Substitutions in an antibody Fv against an AlpA family phage regulatory protein

The starting design was an antibody Fv modelled against an AlpA family phage regulatory protein from Burkholderiales, possibly a single domain of it. Every structure and binding effect described here was computed rather than measured.

Target: MAEKTNVVSIKPAYLDRHSVAAFVSLSVVAMERAVVAGTFPKPRQLTKQRVGWLVRDVEAWCESRPTSSILPVANCGQRAELVGQALQP

Starting design: VH: QVQLVQSGAEVKKPGASVKVSCKASGYTFTDYLMHWVRQAPGQRLEWMGWIFPDDGLTKYSQKFQGRVTITRDTSASTAYMELSSLRSEDTAVYYCAGTDKELGNYLTLAYWGQGTLVTVSS VL: DIQMTQSPSTLSASVGDRVTITCRASQSINYDLAWYQQKPGKAPKLLIYDADNLQSGVPSRFSGSGSGTEFTLTISSLQPDDFATYYCQQYNGYPLTFGQGTKVEIK

Here is the predicted structure of the unmutated complex.
């Protein structure tokens, strides 16, 4: 019988810049602009040199998002080929 | 090497508008917030608003909302501040100021223009 | 609005003196405070950011300290170039606000 290889994952209390942007489906630039504009939660000061976003603050922000009547772009379900081309220069 | 150069002094009558320009050089214009701050004679500095030059997103101090418009021309590396319905109390030196987009320094004013005196008198 | 109050308003000092300027915020601003120096007819110059980080090119005789609601700017040994007006600025909340200034004059 194969050895059990379970990894216990710990849900982070805080997210770094890249992780929080990914969590809310924004680019890092878009998320940073929203922080500066006051429309996205500010990070918390963890140490003098380090900040992080409290997951609870981010989730509260997610809960407060208004709904939209604008539907997703139709090509998101069309072709992997078109998506592949868009990712190339 | 960063340099912010503002347009020259202006004299205006009450009710007019003024548009001050700020030309940036020595850095990538679209990478940094541009703020506008004014200082009336003998008074403290007063923040008016900022622009992200990349997409033109702005934020204004509530005091100036409805009278101030901040714009930019990315091809000229130039920001503009327009203040309408001028009053005598709008007499001040107007500064543009640049900052770093890095967290913790977003809203500190690291680079300053030379200032533009706007005088509003009858 | 977060109000910033500086003390003293005017300070007379001699070259070589240790000078301390205080800035108080009307509510906690964490470490979100900057200090500026301004000479007559000139734009302000950034000295300190995040309460105690020295801006590049600023002499080490300048230092900042504090957090929350009370902050200090210290000049350990005043030099002739340091006679100017000093402003604190908070960036914890909008609108961004400045103290009323502290003028450091030659005695």
């Amino acid at each position: 019988m194969a050895e059990k290889t379970n990894v216990v994952s710990i849900k982070p209390a805080y997210l770094d810049r890249h992780s929080v942007a990914a969590f809310v489906s924004l680019s890092v630039v878009a998320m940073e602009r929203a922080v500066v504009a006051g429309t996205f939660p500010k990070p918390r000061q963890l140490t003098k040199q380090r900040v992080g976003w409290l997951v609870r603050d981010v989730e509260a922000w997610c809960e407060s998002r208004p709904t939209s009547s604008i539907l997703p772009v139709a090509n998101c379900g069309q072709r992997a080929e078109l998506v592949g081309q868009a990712l190339q220069p | 090497q960063v340099q912010l150069v503002q347009s020259g002094a202006e004299v205006k009558k009450p009710g007019a508008s003024v548009k001050v320009s700020c030309k940036a050089s020595g850095y990538t214009f679209t990478d940094y917030l541009m703020h506008w701050v004014r200082q009336a004679p003998g008074q403290r500095l007063e923040w008016m608003g900022w622009i992200f030059p990349d997409d033109g997103l702005t934020k204004y101090s509530q005091k100036f909302q409805g009278r101030v418009t901040i714009t930019r021309d990315t091809s000229a590396s130039t920001a503009y501040m327009e203040l309408s319905s001028l009053r005598s109390e709008d007499t001040a030196v107007y500064y543009c100021a640049g900052t770093d987009k890095e967290l913790g320094n977003y809203l500190t004013l690291a680079y300053w223009g030379q200032g533009t005196l706007v005088t509003v008198s009858s | 609005d977060i109000q910033m109050t500086q003390s003293p308003s005017t300070l007379s000092a001699s070259v070589g003196d240790r000078v301390t300027i205080t800035c108080r915020a009307s509510q906690s601003i964490n470490y979100d405070l900057a200090w500026y120096q301004q000479k007559p007819g000139k734009a302000p110059k950034l000295l300190i950011y995040d309460a105690d980080n020295l801006q590049s090119g600023v002499p080490s005789r300048f230092s900042g300290s504090g957090s929350g609601t009370e902050f200090t700017l210290t000049i350990s040994s005043l030099q002739p170039d340091d006679f100017a007006t000093y402003y604190c600025q908070q960036y914890n909340g909008y609108p961004l606000t400045f103290g009323q200034g502290t003028k450091v004059e030659i005695k």

Residues are numbered sequentially along each chain, not by an antibody scheme. Heavy-chain CDR-H2 sat against a target helix: Trp50 touched Val36 and Ala37, Phe52 touched Arg33 and Val36, Asp54 and Asp55 formed salt bridges with Arg33, and Lys59 hydrogen-bonded to the Ala37 backbone. Heavy-chain Tyr106 and light-chain Tyr94 also met Val36. Other light-chain residues reached the target's Lys42, Gln45 and Lys48.

The first variant changed light-chain asparagine 30 to serine, aspartate 52 to serine and tyrosine 94 to glutamine. Asn30 had grazed target Gln45, Asp52 had paired with Lys48, and Tyr94 had rested on Val36, hydrogen-bonding to its backbone. With these substitutions present, the hold on the target was predicted to loosen. No reliable pose emerged. Losing a charge pair and an aromatic contact could explain this, though the effects could not be separated. The starting design remained the incumbent, the best so far.

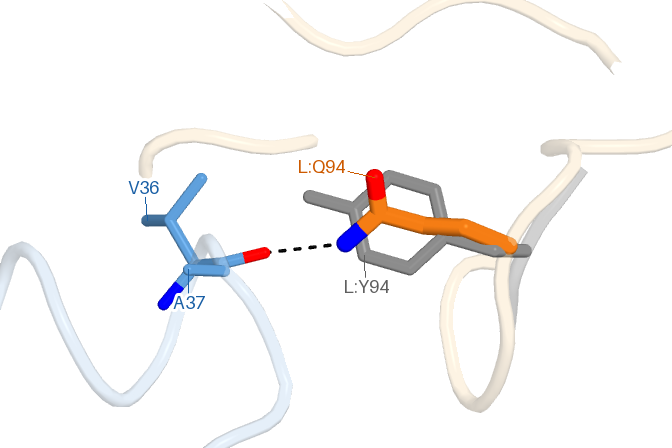
Light-chain tyrosine 94 to glutamine near Val36 and Ala37, with the old side chain gray, the new one orange and target residues blue. These views use one predicted model apiece and draw its polar contacts as dashes; only those that persist from model to model count as bonds in the text.

Next, heavy-chain leucine 57 went to aspartate, at a CDR-H2 position that only brushed target Ala37. The complex was expected to be less stable, and the variant was dropped. Its placement was uncertain, and so slight an original contact offered little explanation.

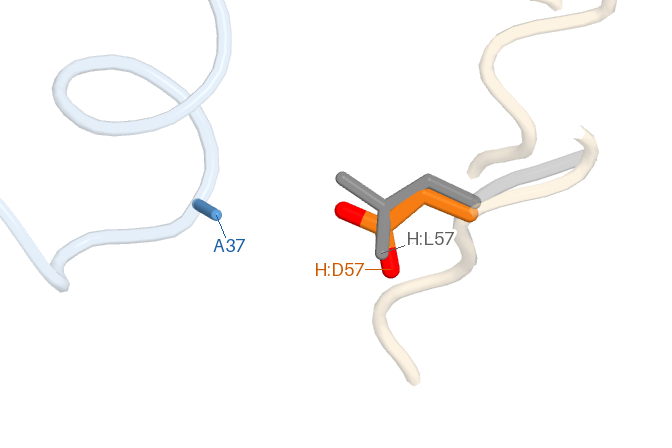
Heavy-chain leucine 57 to aspartate, overlaid on the earlier pose near target Ala37.

Light-chain aspartate 52 to glutamine altered the CDR-L2 partner of target Lys48. This was predicted to make the Fv bind worse, and it was not kept. The model could not settle on a pose, plausibly because a neutral amide cannot replace a carboxylate in a salt bridge.

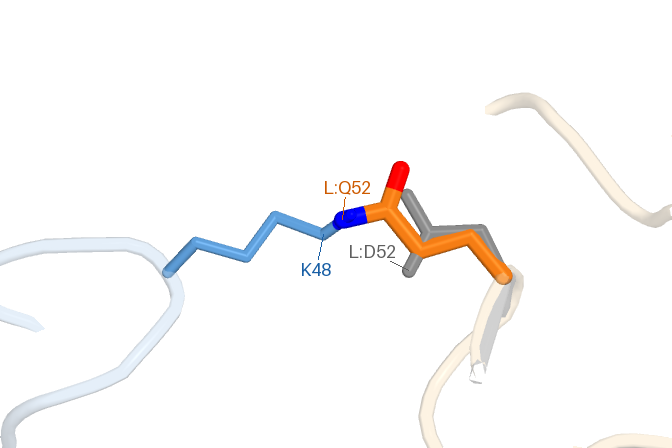
Light-chain aspartate 52 to glutamine, overlaid on the earlier pose near target Lys48.

Heavy-chain aspartate 55 to isoleucine replaced one of the two acids paired with target Arg33. The modelled grip loosened, so the incumbent stood. No dependable pose was found. A hydrocarbon side chain probably left the arginine's charge less well compensated.

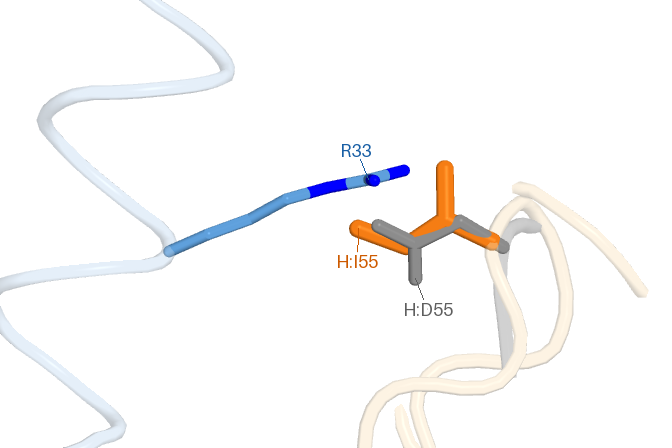
Heavy-chain aspartate 55 to isoleucine, overlaid on the earlier pose near target Arg33.

Another variant combined heavy-chain phenylalanine 52 to asparagine, aspartate 55 to proline and tyrosine 106 to leucine. Both rings had touched target Val36, while Phe52 and Asp55 had engaged Arg33. The computed complex was less stable and was set aside. Its geometry was unresolved. Lost aromatic surface, lost charge or a loop constrained by proline could each have contributed.

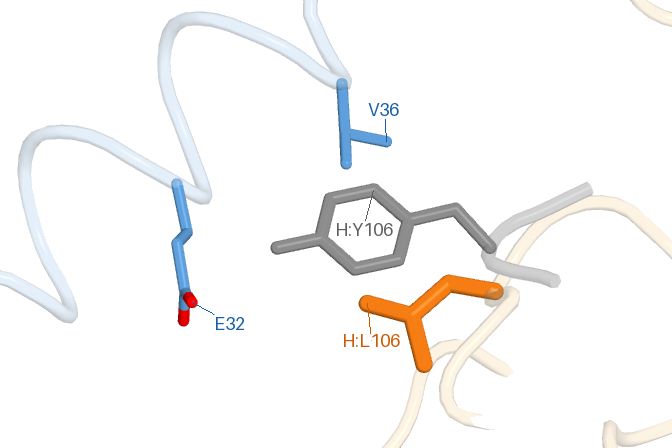
Heavy-chain tyrosine 106 to leucine, overlaid on the earlier pose near target Glu32 and Val36.

Heavy-chain phenylalanine 52 to leucine and tyrosine 106 to histidine were then joined with light-chain tyrosine 94 to glutamine. All three original rings had lain against target Val36. Predicted binding was worse, and none was retained. The Fv could not be placed with confidence, perhaps because smaller or more polar side chains covered the valine poorly.

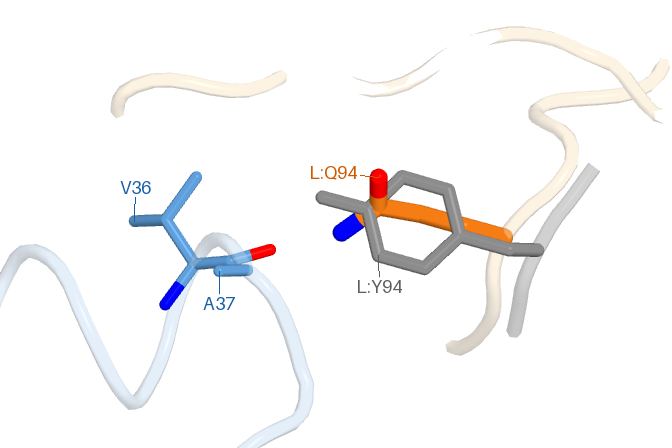
Light-chain tyrosine 94 to glutamine, overlaid on the earlier pose near target Val36 and Ala37.

Heavy-chain aspartate 54 to serine changed the other acid bridging to target Arg33. With serine there, the hold was expected to weaken, and the incumbent stayed. No clear pose resulted. Serine can hydrogen-bond but carries no charge, so together with the Asp55 result this suggested that the arginine favored having both acids.

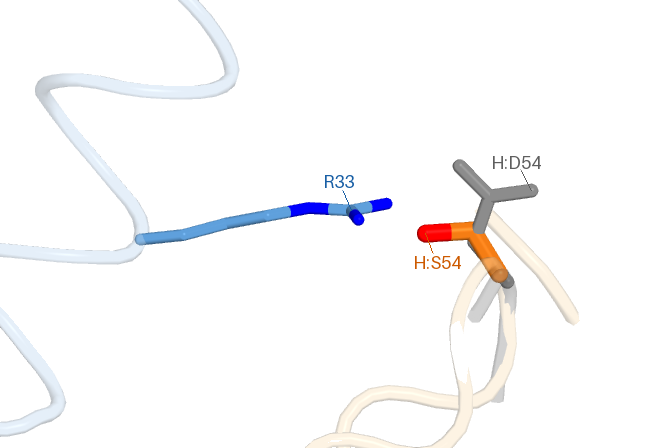
Heavy-chain aspartate 54 to serine, overlaid on the earlier pose near target Arg33.

The next variant carried heavy-chain lysine 101 to arginine in CDR-H3, light-chain tyrosine 49 to threonine in the framework, and light-chain tyrosine 91 to aspartate in CDR-L3. None of the old residues had touched the target consistently. The complex was predicted to be more stable, and this variant became the incumbent.

The Fv now sat differently. Heavy-chain Arg101 lay against target Glu32 in a salt bridge and made a backbone hydrogen bond with Arg17, although this brought two positive charges close. Light-chain Asp91 paired with target Lys42, and Thr49 grazed Gln45. The new charge pairs probably helped, but with three substitutions and a changed pose, no single one could be credited.

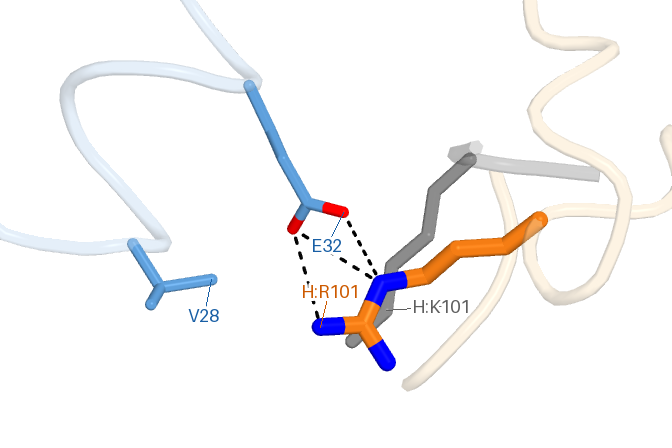
Heavy-chain lysine 101 to arginine near target Val28 and Glu32, with the old binder laid onto the new pose.

Heavy-chain tyrosine 106 to leucine was then tried alone. In the new pose, this CDR-H3 tyrosine hydrogen-bonded to target Glu32 and nestled against Glu32, Val35 and Val36. Predicted binding was far worse, so the tyrosine stayed. The variant had no trustworthy pose. Leucine is hydrophobic too, but lacks the broad ring and hydroxyl that apparently suited this partly polar patch.

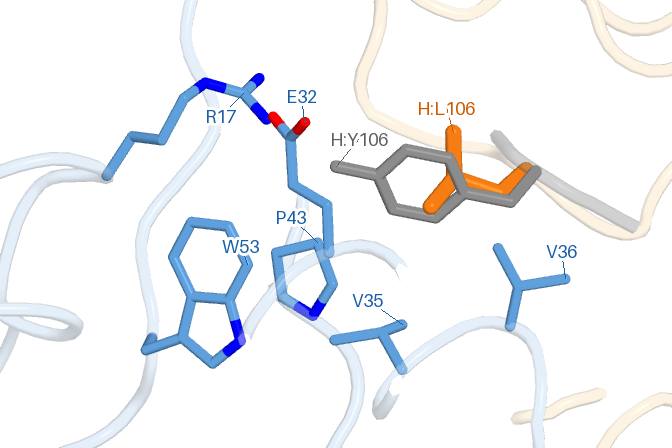
Heavy-chain tyrosine 106 to leucine among target Arg17, Glu32, Val35, Val36, Pro43 and Trp53.

Heavy-chain leucine 107 to valine came with light-chain tyrosine 31 to threonine and aspartate 32 to serine. Leu107 had skimmed target Val36, Tyr31 had lain along Arg44 and hydrogen-bonded to it, and Asp32 had bridged to Lys42. The modelled hold loosened sharply, and the variant was discarded. Its position was unresolved. The shorter, neutral CDR-L1 replacements may have abandoned the two basic target residues, though neither was tested alone.

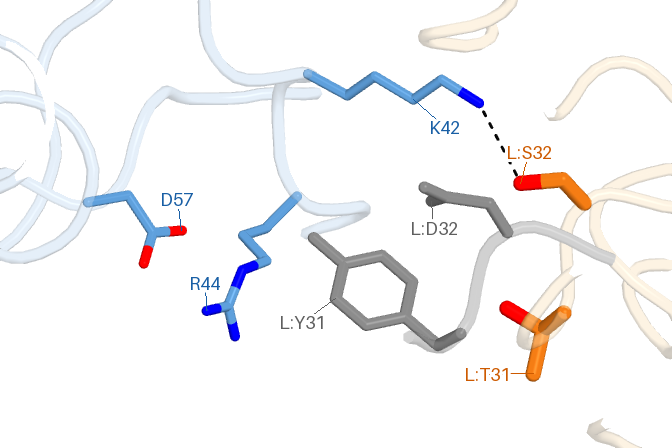
Light-chain aspartate 32 to serine and tyrosine 31 to threonine near target Lys42, Arg44 and Asp57.

Heavy-chain leucine 57 to aspartate was tried on this incumbent, where the leucine lightly touched target Arg33. The complex was computed to be far less stable, and the substitution was not adopted. No convincing pose appeared. The contacts did not explain this, since an acid near an arginine would seem compatible.

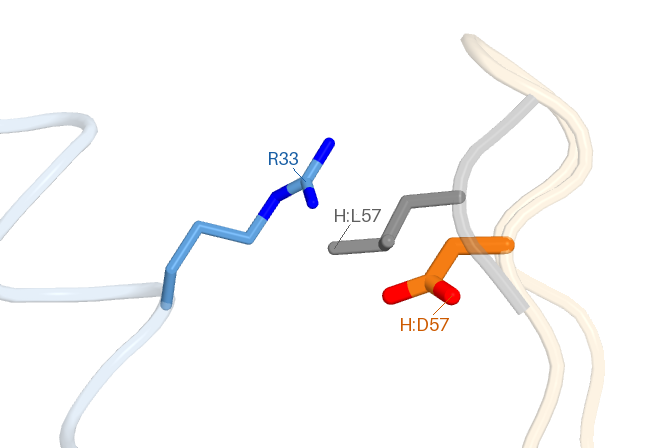
Heavy-chain leucine 57 to aspartate near target Arg33.

Heavy-chain arginine 101 to histidine changed the residue engaging target Glu32 and Arg17. This was predicted to make binding far worse, and arginine was kept. The model gave no firm placement. Histidine is shorter and mostly uncharged at neutral pH, so it probably could not sustain the salt bridge to Glu32.

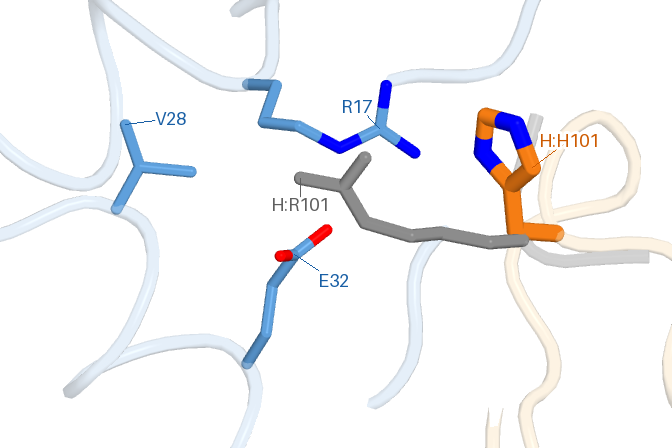
Heavy-chain arginine 101 to histidine, overlaid on the earlier pose near target Arg17, Val28 and Glu32.

Heavy-chain tyrosine 32 to aspartate altered a CDR-H1 residue with no lasting target contact. With it present, the hold was predicted to tighten, and the variant became the incumbent. The aspartate made no steady contact either, but heavy-chain Tyr106 gained one with target Pro43. An indirect effect on loop position or overall charge was possible, but the contacts did not establish a cause.

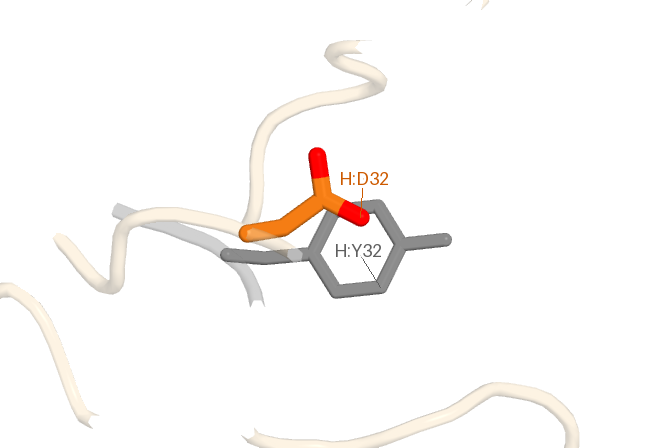
Heavy-chain tyrosine 32 to aspartate, with no target residue close enough to be drawn.

Within CDR-H3, heavy-chain arginine 101 to histidine was combined with glutamate 102 to phenylalanine and leucine 103 to valine. Arg101 had bridged to target Glu32, Glu102 had bridged to Arg17, and Leu103 had rested against Gln49. The expected stability of the complex fell steeply, and the incumbent was unchanged. No reliable pose remained. Two charge pairs were removed, but His101 alone had already been very unfavorable, so little could be inferred about the other substitutions.

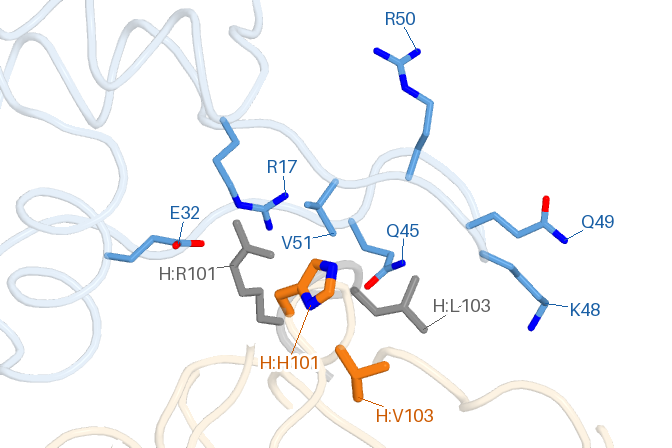
Heavy-chain arginine 101 to histidine and leucine 103 to valine, overlaid on the earlier pose near target Arg17, Glu32, Gln45 and Gln49.

Another heavy-chain variant took leucine 33 to asparagine, phenylalanine 52 to leucine and glycine 104 to leucine. Leu33 had touched target Val36, Phe52 had lain against Arg33, and Gly104 had just reached Pro43 and Val51. Predicted binding was far worse, and the set was rejected. The pose was uncertain. Poorer nonpolar cover of the helix, or crowding where glycine had left room, could have been responsible.

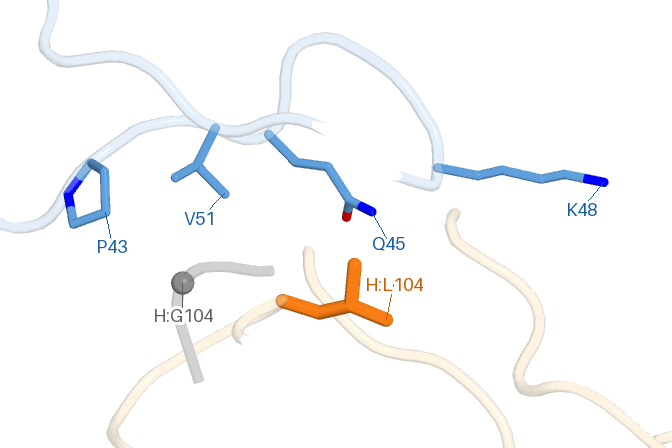
Heavy-chain glycine 104 to leucine near target Pro43, Gln45, Lys48 and Val51.

Heavy-chain leucine 57 to aspartate was then made on the incumbent carrying heavy-chain Asp32, with the leucine again at the fringe of target Arg33. The modelled hold tightened, and the substitution was carried forward. Asp57 only grazed Arg33 and formed no salt bridge. Its previous, far worse showing came in a design differing only at heavy-chain position 32, so the effect seemed to depend on context or on variability in the prediction. The contacts did not account for the reversal.

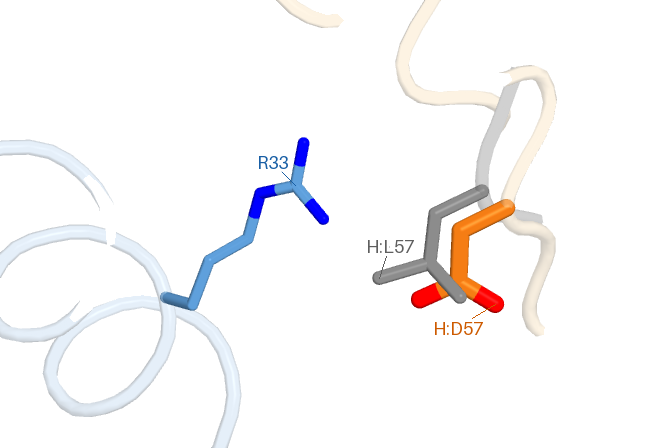
Heavy-chain leucine 57 to aspartate beside target Arg33.

This variant was the best overall, predicted to bind far better than the start, with a moderately confident interface. It carried heavy-chain Asp32, Asp57 and Arg101, and light-chain Thr49 and Asp91.

Final design: VH: QVQLVQSGAEVKKPGASVKVSCKASGYTFTDDLMHWVRQAPGQRLEWMGWIFPDDGDTKYSQKFQGRVTITRDTSASTAYMELSSLRSEDTAVYYCAGTDRELGNYLTLAYWGQGTLVTVSS VL: DIQMTQSPSTLSASVGDRVTITCRASQSINYDLAWYQQKPGKAPKLLITDADNLQSGVPSRFSGSGSGTEFTLTISSLQPDDFATYYCQQDNGYPLTFGQGTKVEIK

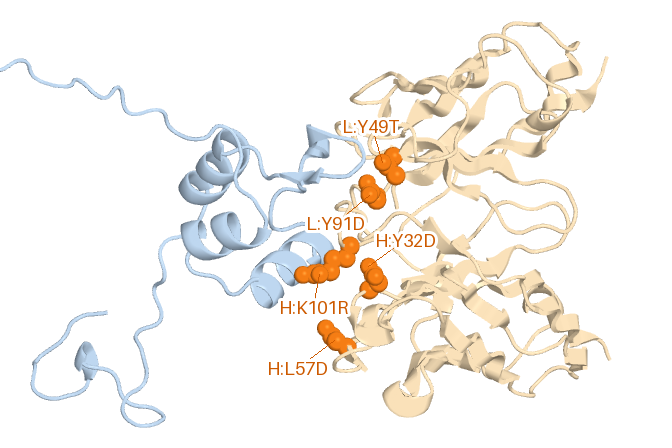
The whole final complex, with the target pale blue, the binder pale orange and side chains that differ from the start as orange spheres.

For this target, the predictions favored nonpolar cover of Val36 surrounded by matched charges. Heavy-chain Leu33, Trp50, Phe52 and Tyr106 covered that valine, and light-chain Tyr94 hydrogen-bonded to its backbone. Target Glu32 suited a long positive side chain at heavy-chain 101 and a tyrosine at 106, both supported by single substitutions. The target's basic residues were met by acids: heavy-chain Asp54 and Asp55 at Arg33, heavy-chain Glu102 at Arg17, and light-chain Asp32, Asp50 and Asp91 at Lys42. Light-chain Tyr31 at target Arg44, and heavy-chain Leu103 and light-chain Asn53 around Gln45, extended the interface.

The predictions disfavored neutralizing salt-bridge partners or shrinking the contacting rings, although many such substitutions were tested only in groups. They favored aspartate at heavy-chain 32, and at heavy-chain 57 only alongside it, for reasons the contacts left open.